# Binding a phage tail assembly chaperone with a helical miniprotein

The target is a phage tail assembly chaperone protein (annotated as E, 41 or 14) from Hyphomicrobiales; the sequence used may be a single domain of it. The binder is a 93-residue miniprotein.

Target sequence: MTKTIQLKTPIEHNGTTYTELTFREATTGDVATAEAVGGGDFMQTLAIVASITGVPLPAIRQISMREFKRLAEEVKDLLGESEESAA

Starting binder sequence: SLLKRFAYFILAASVIEALEEGMDEDEFYDKAAKIVKDFMKENGEDDAEKVVNMVVSGARFYYEDSDLSEEEKEEIIKEFRKRLMKKLEEKLQ

The predicted pose of the binder on its target:
Amino acid sequence: MTKTIQLKTPIEHNGTTYTELTFREATTGDVATAEAVGGGDFMQTLAIVASITGVPLPAIRQISMREFKRLAEEVKDLLGESEESAA
Amino acid sequence: SLLKRFAYFILAASVIEALEEGMDEDEFYDKAAKIVKDFMKENGEDDAEKVVNMVVSGARFYYEDSDLSEEEKEEIIKEFRKRLMKKLEEKLQ
Repeated sequence: MTKTIQLKTPIEHNGTTYTELTFREATTGDVATAEAVGGGDFMQTLAIVASITGVPLPAIRQISMREFKRLAEEVKDLLGESEESAA
Repeated sequence: SLLKRFAYFILAASVIEALEEGMDEDEFYDKAAKIVKDFMKENGEDDAEKVVNMVVSGARFYYEDSDLSEEEKEEIIKEFRKRLMKKLEEKLQ
């Protein structure tokens, strides 16, 4: 199960431009990788997004707070539908 | 859970959006504490310190790229936590 969300403002890292984020189903490995990044809960959530989307964290950090809230809300609904089985 | 991580992230982002509006400081903390209180009620969360810490991690991220010194950033974050927690405790009574 995947969901693709369009970015209002393209982001860029190392010459690659990203205009959308594609979220696959998260794994325990995504969370573990994000926890290794450190930096507190907010930063770790960004790192989880980077891991799931395959977009480098430096690019993910370029997304505005307002746009990130929108993206998180859209993804939260997707995850809510899937998490029922994981509880 | 991942769902809860994203819910806390949205909470922190909501408080930071209010911060960016540039309202009066007292008005901001009143609004921020109400947002946190409503989140705690909606999600059945009893641990105010835990929720405030999540919001604080968002504030720390927000100030990371500022021109402020590290000492100034730490003082701002310390004051932010203190005032948010105090206002939240008042609303929870």

The site is mostly helical. It combines nonpolar target residues, including Phe42, Ile48, Met65, Phe68 and Leu79, with charged ones such as Asp41, Arg61, Arg66 and Lys69. The binder meets it mainly through its first and third helices.

All structures and changes in binding described here are computed predictions, not measurements. Each step makes substitutions in the binder and compares the result with the reference, the best design up to that point.

## 1. A13L

Ala13, in the binder's first helix, rests against target Met65 and Lys69. With leucine in its place, predicted affinity increases, and the variant becomes the reference. Leu13 keeps both partners and also reaches target Phe42 and Phe68, while binder Glu20 gains contact with Met65. The larger side chain probably fills nonpolar space that a methyl group leaves empty.

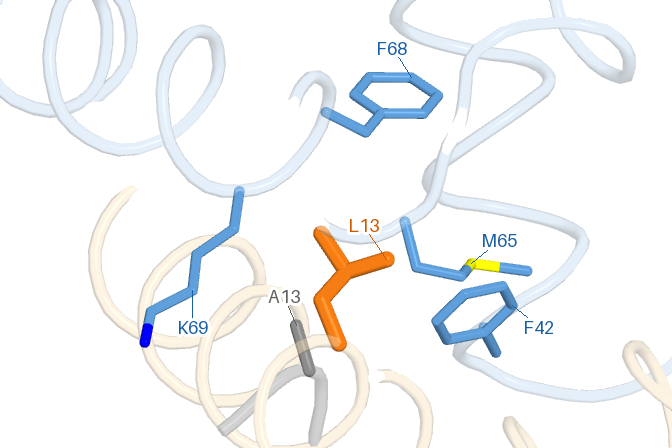
A13L beside target Phe42, Met65, Phe68 and Lys69, with the old side chain gray, the new one orange and target residues blue. The close-ups each come from a single predicted structure, whose polar contacts are dashed; the description keeps to bonds found in a majority of the models.

## 2. F9L

One turn earlier, binder Phe9 lies among target Phe42, Thr45, Leu46, Phe68 and Ala72. Leucine leaves predicted affinity essentially unchanged and is not adopted. It gives up Leu46 and Ala72, and a few contacts lapse elsewhere. Its remaining nonpolar packing, against both phenylalanines and Thr45, apparently suffices.

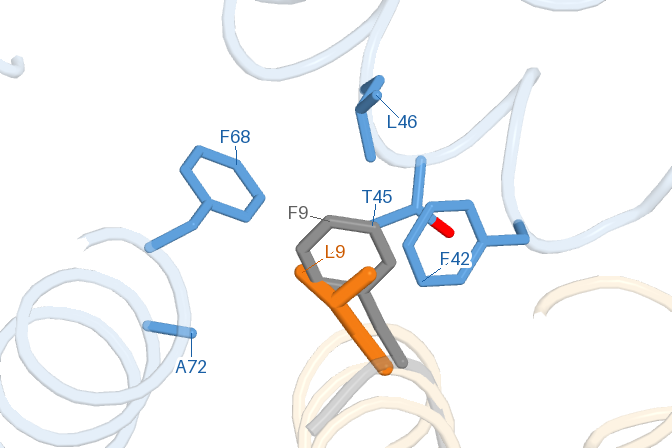
F9L with target Phe42, Thr45, Leu46, Phe68 and Ala72.

## 3. L3M + F61Y

Binder Leu3 touches target Lys76 and Gly80. Binder Phe61, in the third helix, contacts target Phe42, Met43, Leu46, Arg61 and Met65. The pair of substitutions comes out ahead in the prediction, and both are carried forward.

Met3 lies against target Leu79, Gly80 and Glu83. Tyr61 preserves the ring's packing and adds a hydrogen bond to target Arg61. That bond is a plausible source of the gain, but neither substitution is tested alone.

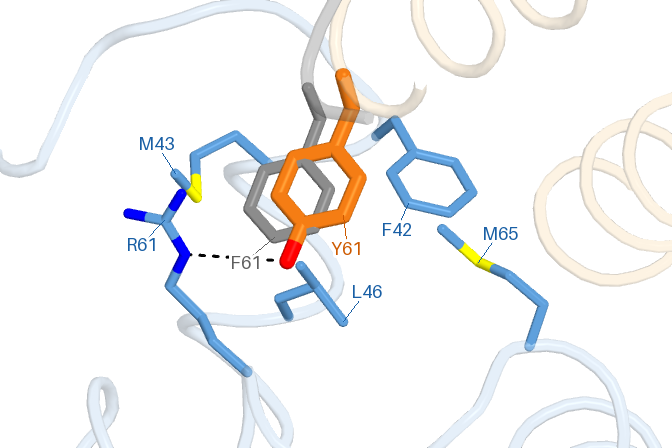
F61Y with target Phe42, Met43, Leu46, Arg61 and Met65.

## 4. L13V + E64Q

Binder Leu13 sits against target Phe42, Met65, Phe68 and Lys69, and binder Glu64 forms a salt bridge with target Arg61. Predicted affinity decreases, so the reference stands. The shorter Val13 no longer reaches Phe68, and neutral Gln64 only grazes target Met43 and Arg61. Binder Glu17 also loses its salt bridge to target Arg66. Poorer filling, lost charge pairing or both could be responsible.

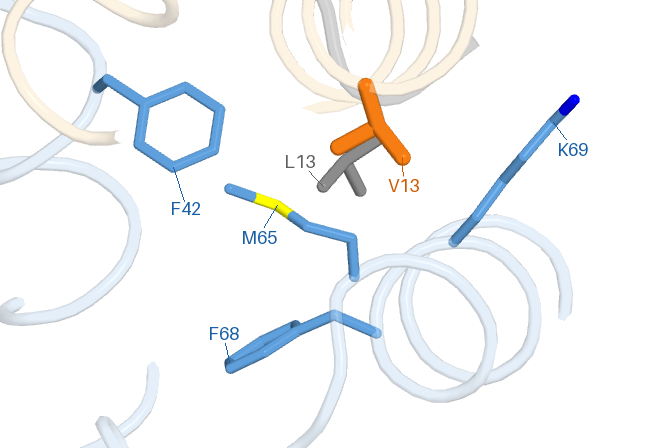
L13V with target Phe42, Met65, Phe68 and Lys69.

## 5. R5N + F6Y

Binder Arg5 leans on target Ile48, while its neighbor Phe6 lies among target Thr45, Val49, Ala72, Val75, Lys76 and Leu79. This variant falls far behind in the prediction and is discarded.

Asn5 finds no lasting partner. Tyr6 donates a hydrogen bond to the backbone of Ala72 but loses Thr45, Val49 and Val75. A hydroxyl may be hard to accommodate in this largely nonpolar hollow, although the shortening of residue 5 may share the blame.

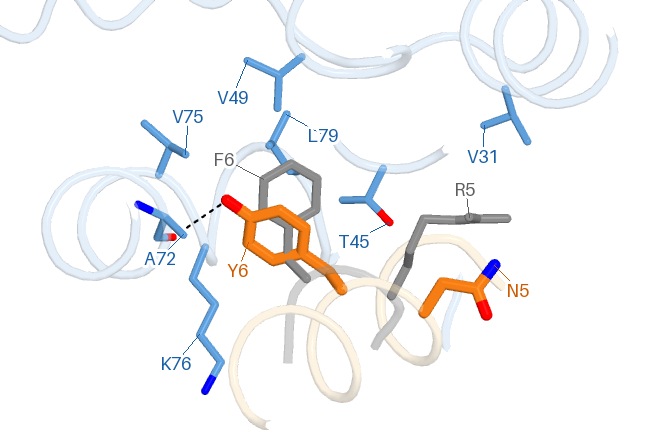
R5N + F6Y with target Thr45, Val49, Ala72, Val75, Lys76 and Leu79.

## 6. E17I

Binder Glu17, in the first helix, makes salt bridges with target Arg66 and Lys69. Isoleucine here increases predicted affinity and joins the reference.

Ile17 packs against target Met65, Arg66 and Lys69, and binder Glu21, a turn farther on, now pairs with Arg66. Arginine and lysine have hydrocarbon stems beneath their charged tips. The new arrangement seems to exploit both features, covering the stems while another residue supplies the countercharge.

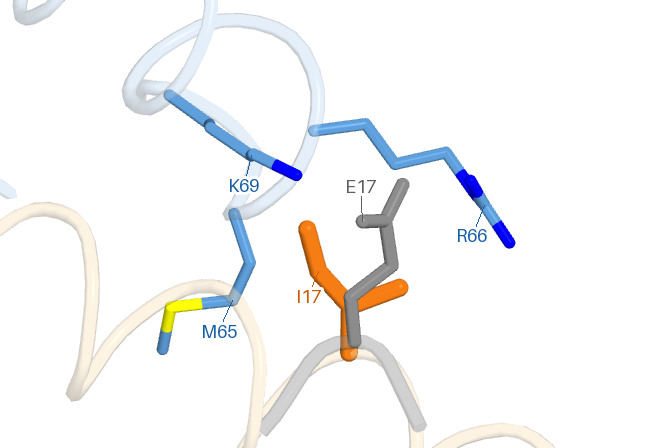
E17I with target Met65, Arg66 and Lys69.

## 7. G58L

Gly58, in the binder's third helix, makes only glancing contact with target Phe42. Leucine causes a large decrease in predicted affinity, and glycine stays. Leu58 does reach target Phe42 and Met65, but binder Ala12 loses Phe42, and binder Ile16 and Glu20 lose Met65. The added bulk probably crowds the first helix away from its partners.

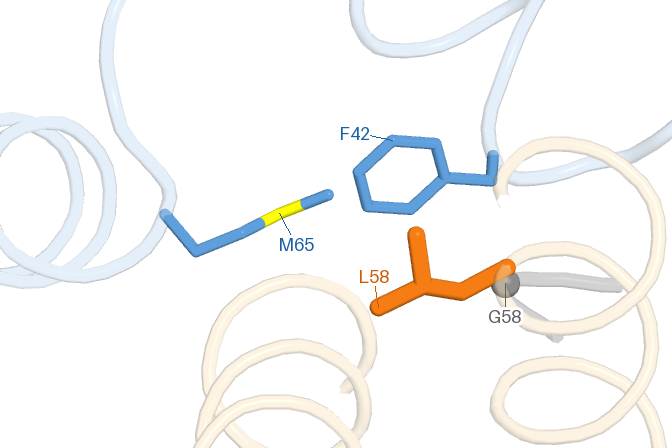
G58L with target Phe42 and Met65.

## 8. D65E

Binder Asp65, in a loop after the third helix, forms a salt bridge with target Arg61. The glutamate variant comes out level in the prediction and is not kept. Glu65 scarcely meets the arginine, so this particular bridge appears dispensable, perhaps because binder Glu64 lies close by with the same charge.

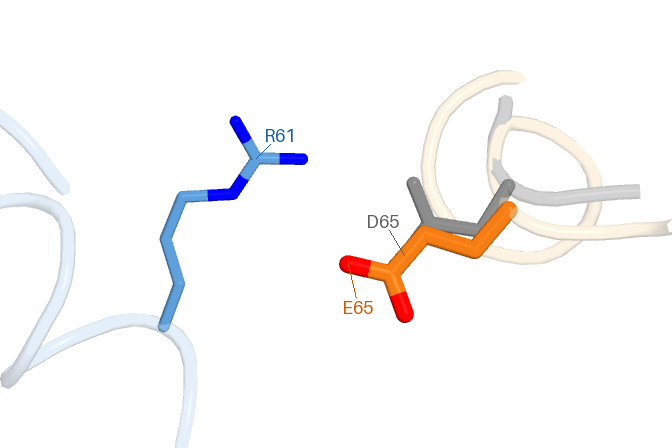
D65E with target Arg61.

## 9. L13A

Binder Leu13, which contacts target Phe42, Met65, Phe68 and Lys69, returns to alanine. Predicted affinity decreases, and leucine is retained. Ala13 touches only Met65, and binder Glu20, Met54 and Ser57 each lose a contact. Together with step 1, this supports the view that the position needs enough nonpolar bulk to reach the target's phenylalanines.

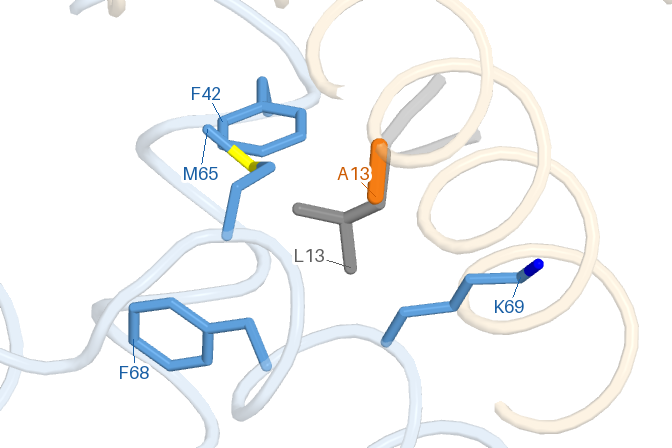
L13A with target Phe42, Met65, Phe68 and Lys69.

## 10. I17V

Binder Ile17 covers parts of target Met65, Arg66 and Lys69. Trimming it to valine makes no appreciable difference to predicted affinity, so the reference is unchanged. Val17 keeps Met65 and Arg66, although it loses Lys69, as do binder Ile10 and Ser14. A branched nonpolar group against the first two residues may be all this position requires.

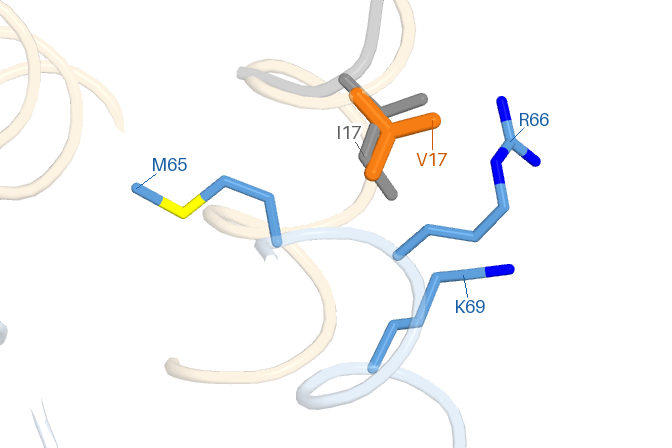
I17V with target Met65, Arg66 and Lys69.

## 11. R5A

In the reference, binder Arg5 lies along target Thr45 and Ile48. Alanine comes out behind in the prediction and is rejected. It barely reaches Thr45 and leaves Ile48 altogether. As with the asparagine of step 5, a short side chain cannot span the gap, which suggests that arginine's length is useful, though its charge may also matter.

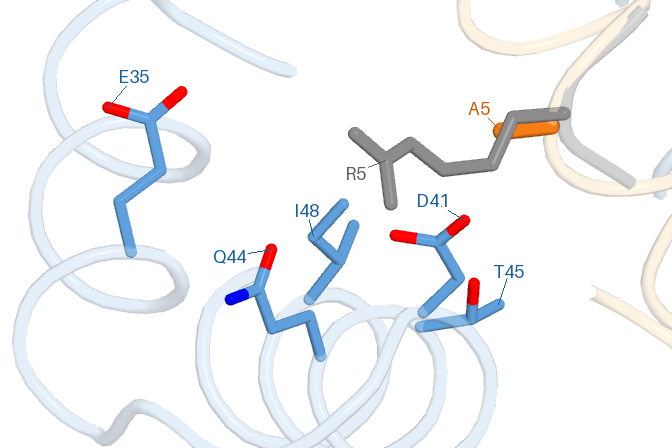
R5A with target Glu35, Asp41, Gln44, Thr45 and Ile48.

## 12. L2M

Near the binder's N terminus, Leu2 touches target Ile48 and Leu79. With methionine, predicted affinity holds steady, and leucine remains in the reference. Met2 has the same two partners, so this patch seems to accept either shape of nonpolar side chain.

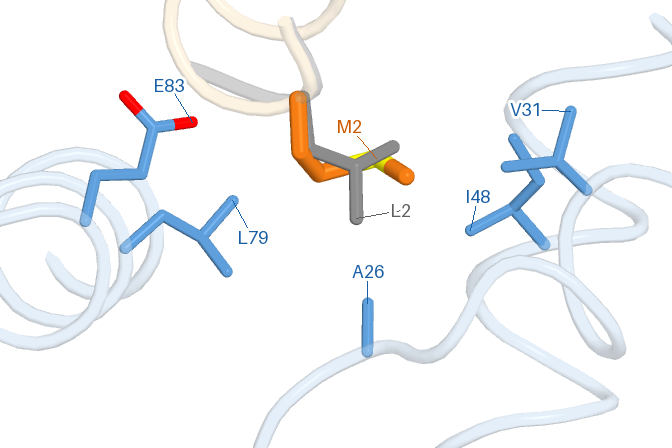
L2M with target Ala26, Val31, Ile48, Leu79 and Glu83.

## 13. E21K

Binder Glu21 has paired with target Arg66 since step 6. On changing it to lysine, predicted affinity decreases sharply, and the variant is dropped. Lys21 puts a positive charge beside the arginine, and binder Ile17 loses target Lys69. Replacing attraction with repulsion is the likely cause, although this step cannot separate the cost of the lost bridge from that of the new charge.

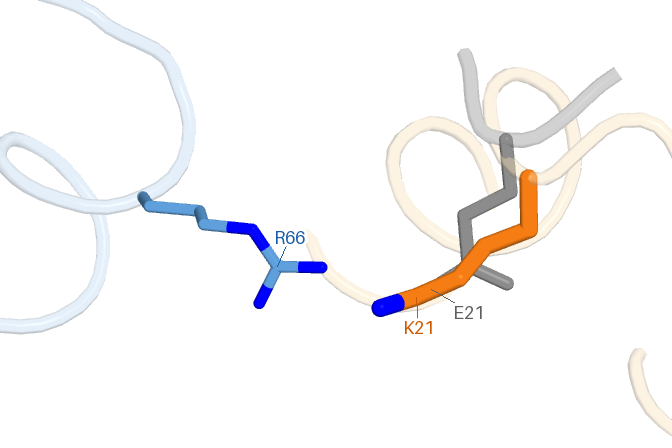
E21K with target Arg66.

## 14. S14R + Y61W

Binder Ser14 makes a hydrogen bond to target Lys69. Binder Tyr61 makes one to target Arg61 and also packs against target Phe42, Met43, Leu46 and Met65. The double variant comes out far behind in the prediction, and neither substitution is kept.

Arg14 lies against Lys69, bringing like charges together, and both hydrogen bonds disappear. Trp61 also loses Met43. Charge repulsion and a poorly fitting larger ring are both credible explanations.

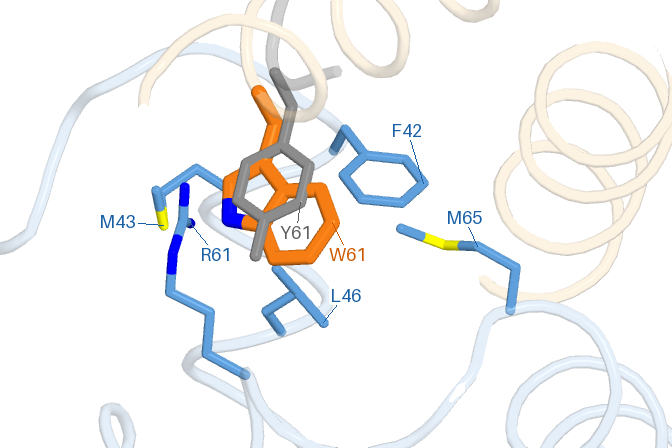
Y61W with target Phe42, Met43, Leu46, Arg61 and Met65.

## 15. M3H + I10W

Binder Met3 rests on target Lys76 and Gly80, and binder Ile10 on target Lys69, Ala72, Glu73 and Lys76. Predicted affinity decreases by a wide margin, leaving the reference in place.

His3 touches only target Glu83. Trp10 gains a hydrogen bond to Glu73 but loses Ala72 and Lys76. Between them, binder Phe6 parts from target Ala72, Val75 and Lys76. One or both new rings may prevent this stretch of helix from seating closely.

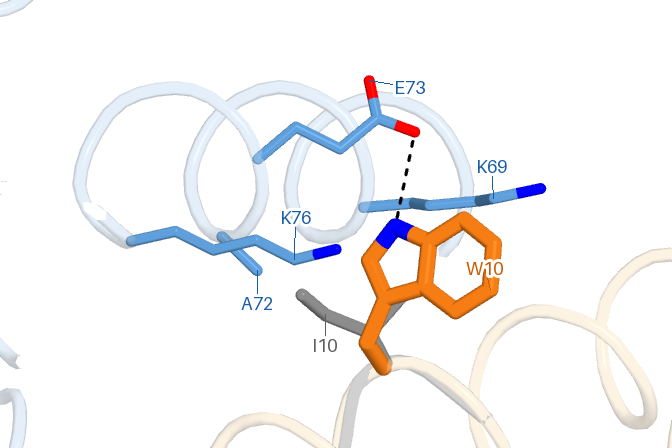
I10W with target Lys69, Ala72, Glu73 and Lys76.

## 16. M3L + M54H

Binder Met3, against target Lys76 and Gly80, reverts to leucine. Binder Met54, which touches target Asp41 and Phe42 from the third helix, becomes histidine. The result is a tie in the prediction, and the reference is retained.

Leu3 keeps both contacts and adds target Leu79 and Glu83. His54 trades Phe42 for a hydrogen bond to Asp41. Both positions may be tolerant, or the two effects may cancel.

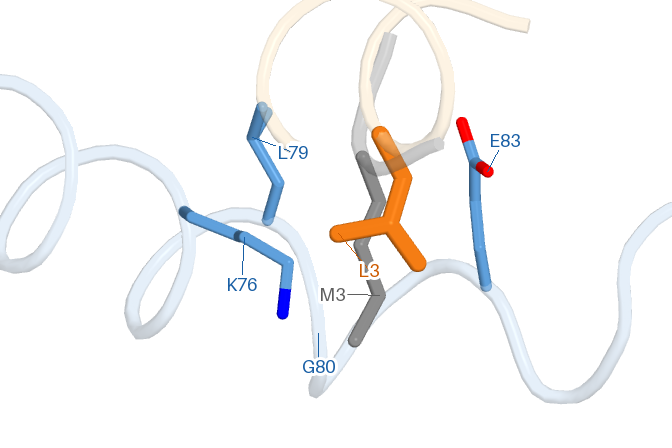
M3L with target Lys76, Leu79, Gly80 and Glu83.

## 17. L2E

Binder Leu2, lying against target Ile48 and Leu79, becomes glutamate. The variant comes out behind in the prediction and is set aside. Glu2 makes no persistent contact, and binder Phe6 again loses target Ala72, Val75 and Lys76. Unlike methionine, a carboxylate suits this nonpolar patch poorly, and its failure to settle there probably loosens the next helical turn.

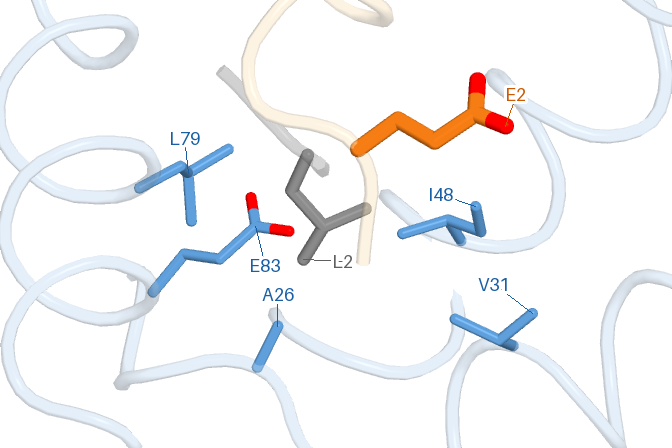
L2E with target Ala26, Val31, Ile48, Leu79 and Glu83.

## The resulting design

The best design is the reference established in step 6, carrying L3M + A13L + E17I + F61Y. It comes out far ahead of the starting binder in the prediction, and its interface is modelled with confidence.

Final binder sequence: SLMKRFAYFILALSVIIALEEGMDEDEFYDKAAKIVKDFMKENGEDDAEKVVNMVVSGARYYYEDSDLSEEEKEEIIKEFRKRLMKKLEEKLQ

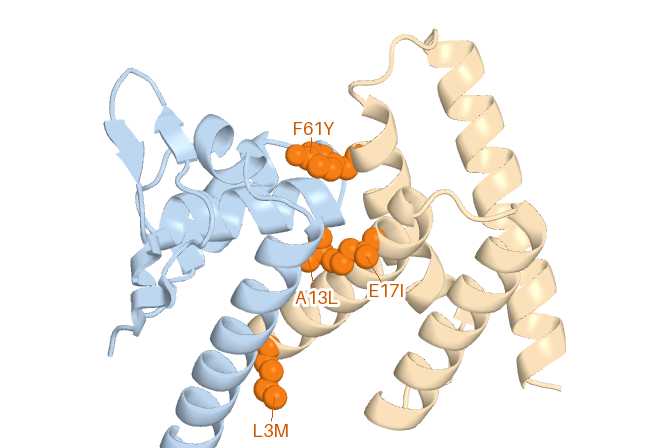
The final complex, with the target pale blue, the binder pale orange and side chains that differ from the start as orange spheres.

## What this target wants from a binder

The predictions favor a nonpolar stripe along the binder's first helix, formed by positions 2, 6, 9, 10, 13 and 17. Leucine or methionine suits position 2, phenylalanine or leucine position 9, and isoleucine or valine position 17. Position 13 does best with leucine, which reaches target Phe42 and Phe68. Arginine is preferred at position 5, probably in part for its reach. Phe6 and Ile10 are the safer choices at their positions, though their replacements are tested only in pairs.

Around this stripe, the predictions favor glutamate at binder position 21, facing target Arg66. In the third helix they favor glycine over leucine at position 58 and, less certainly, tyrosine at position 61, where it both packs and forms a hydrogen bond with target Arg61.

The features to avoid are an acidic side chain at binder position 2, short side chains at 5 and 13, a positive charge at 21 and bulk at 58. Tyrosine at 6, arginine at 14 and tryptophan at 10 or 61 are suspect, since each appears in a double variant with much lower predicted affinity. A new contact or hydrogen bond seems worth little here if it displaces the packing around it.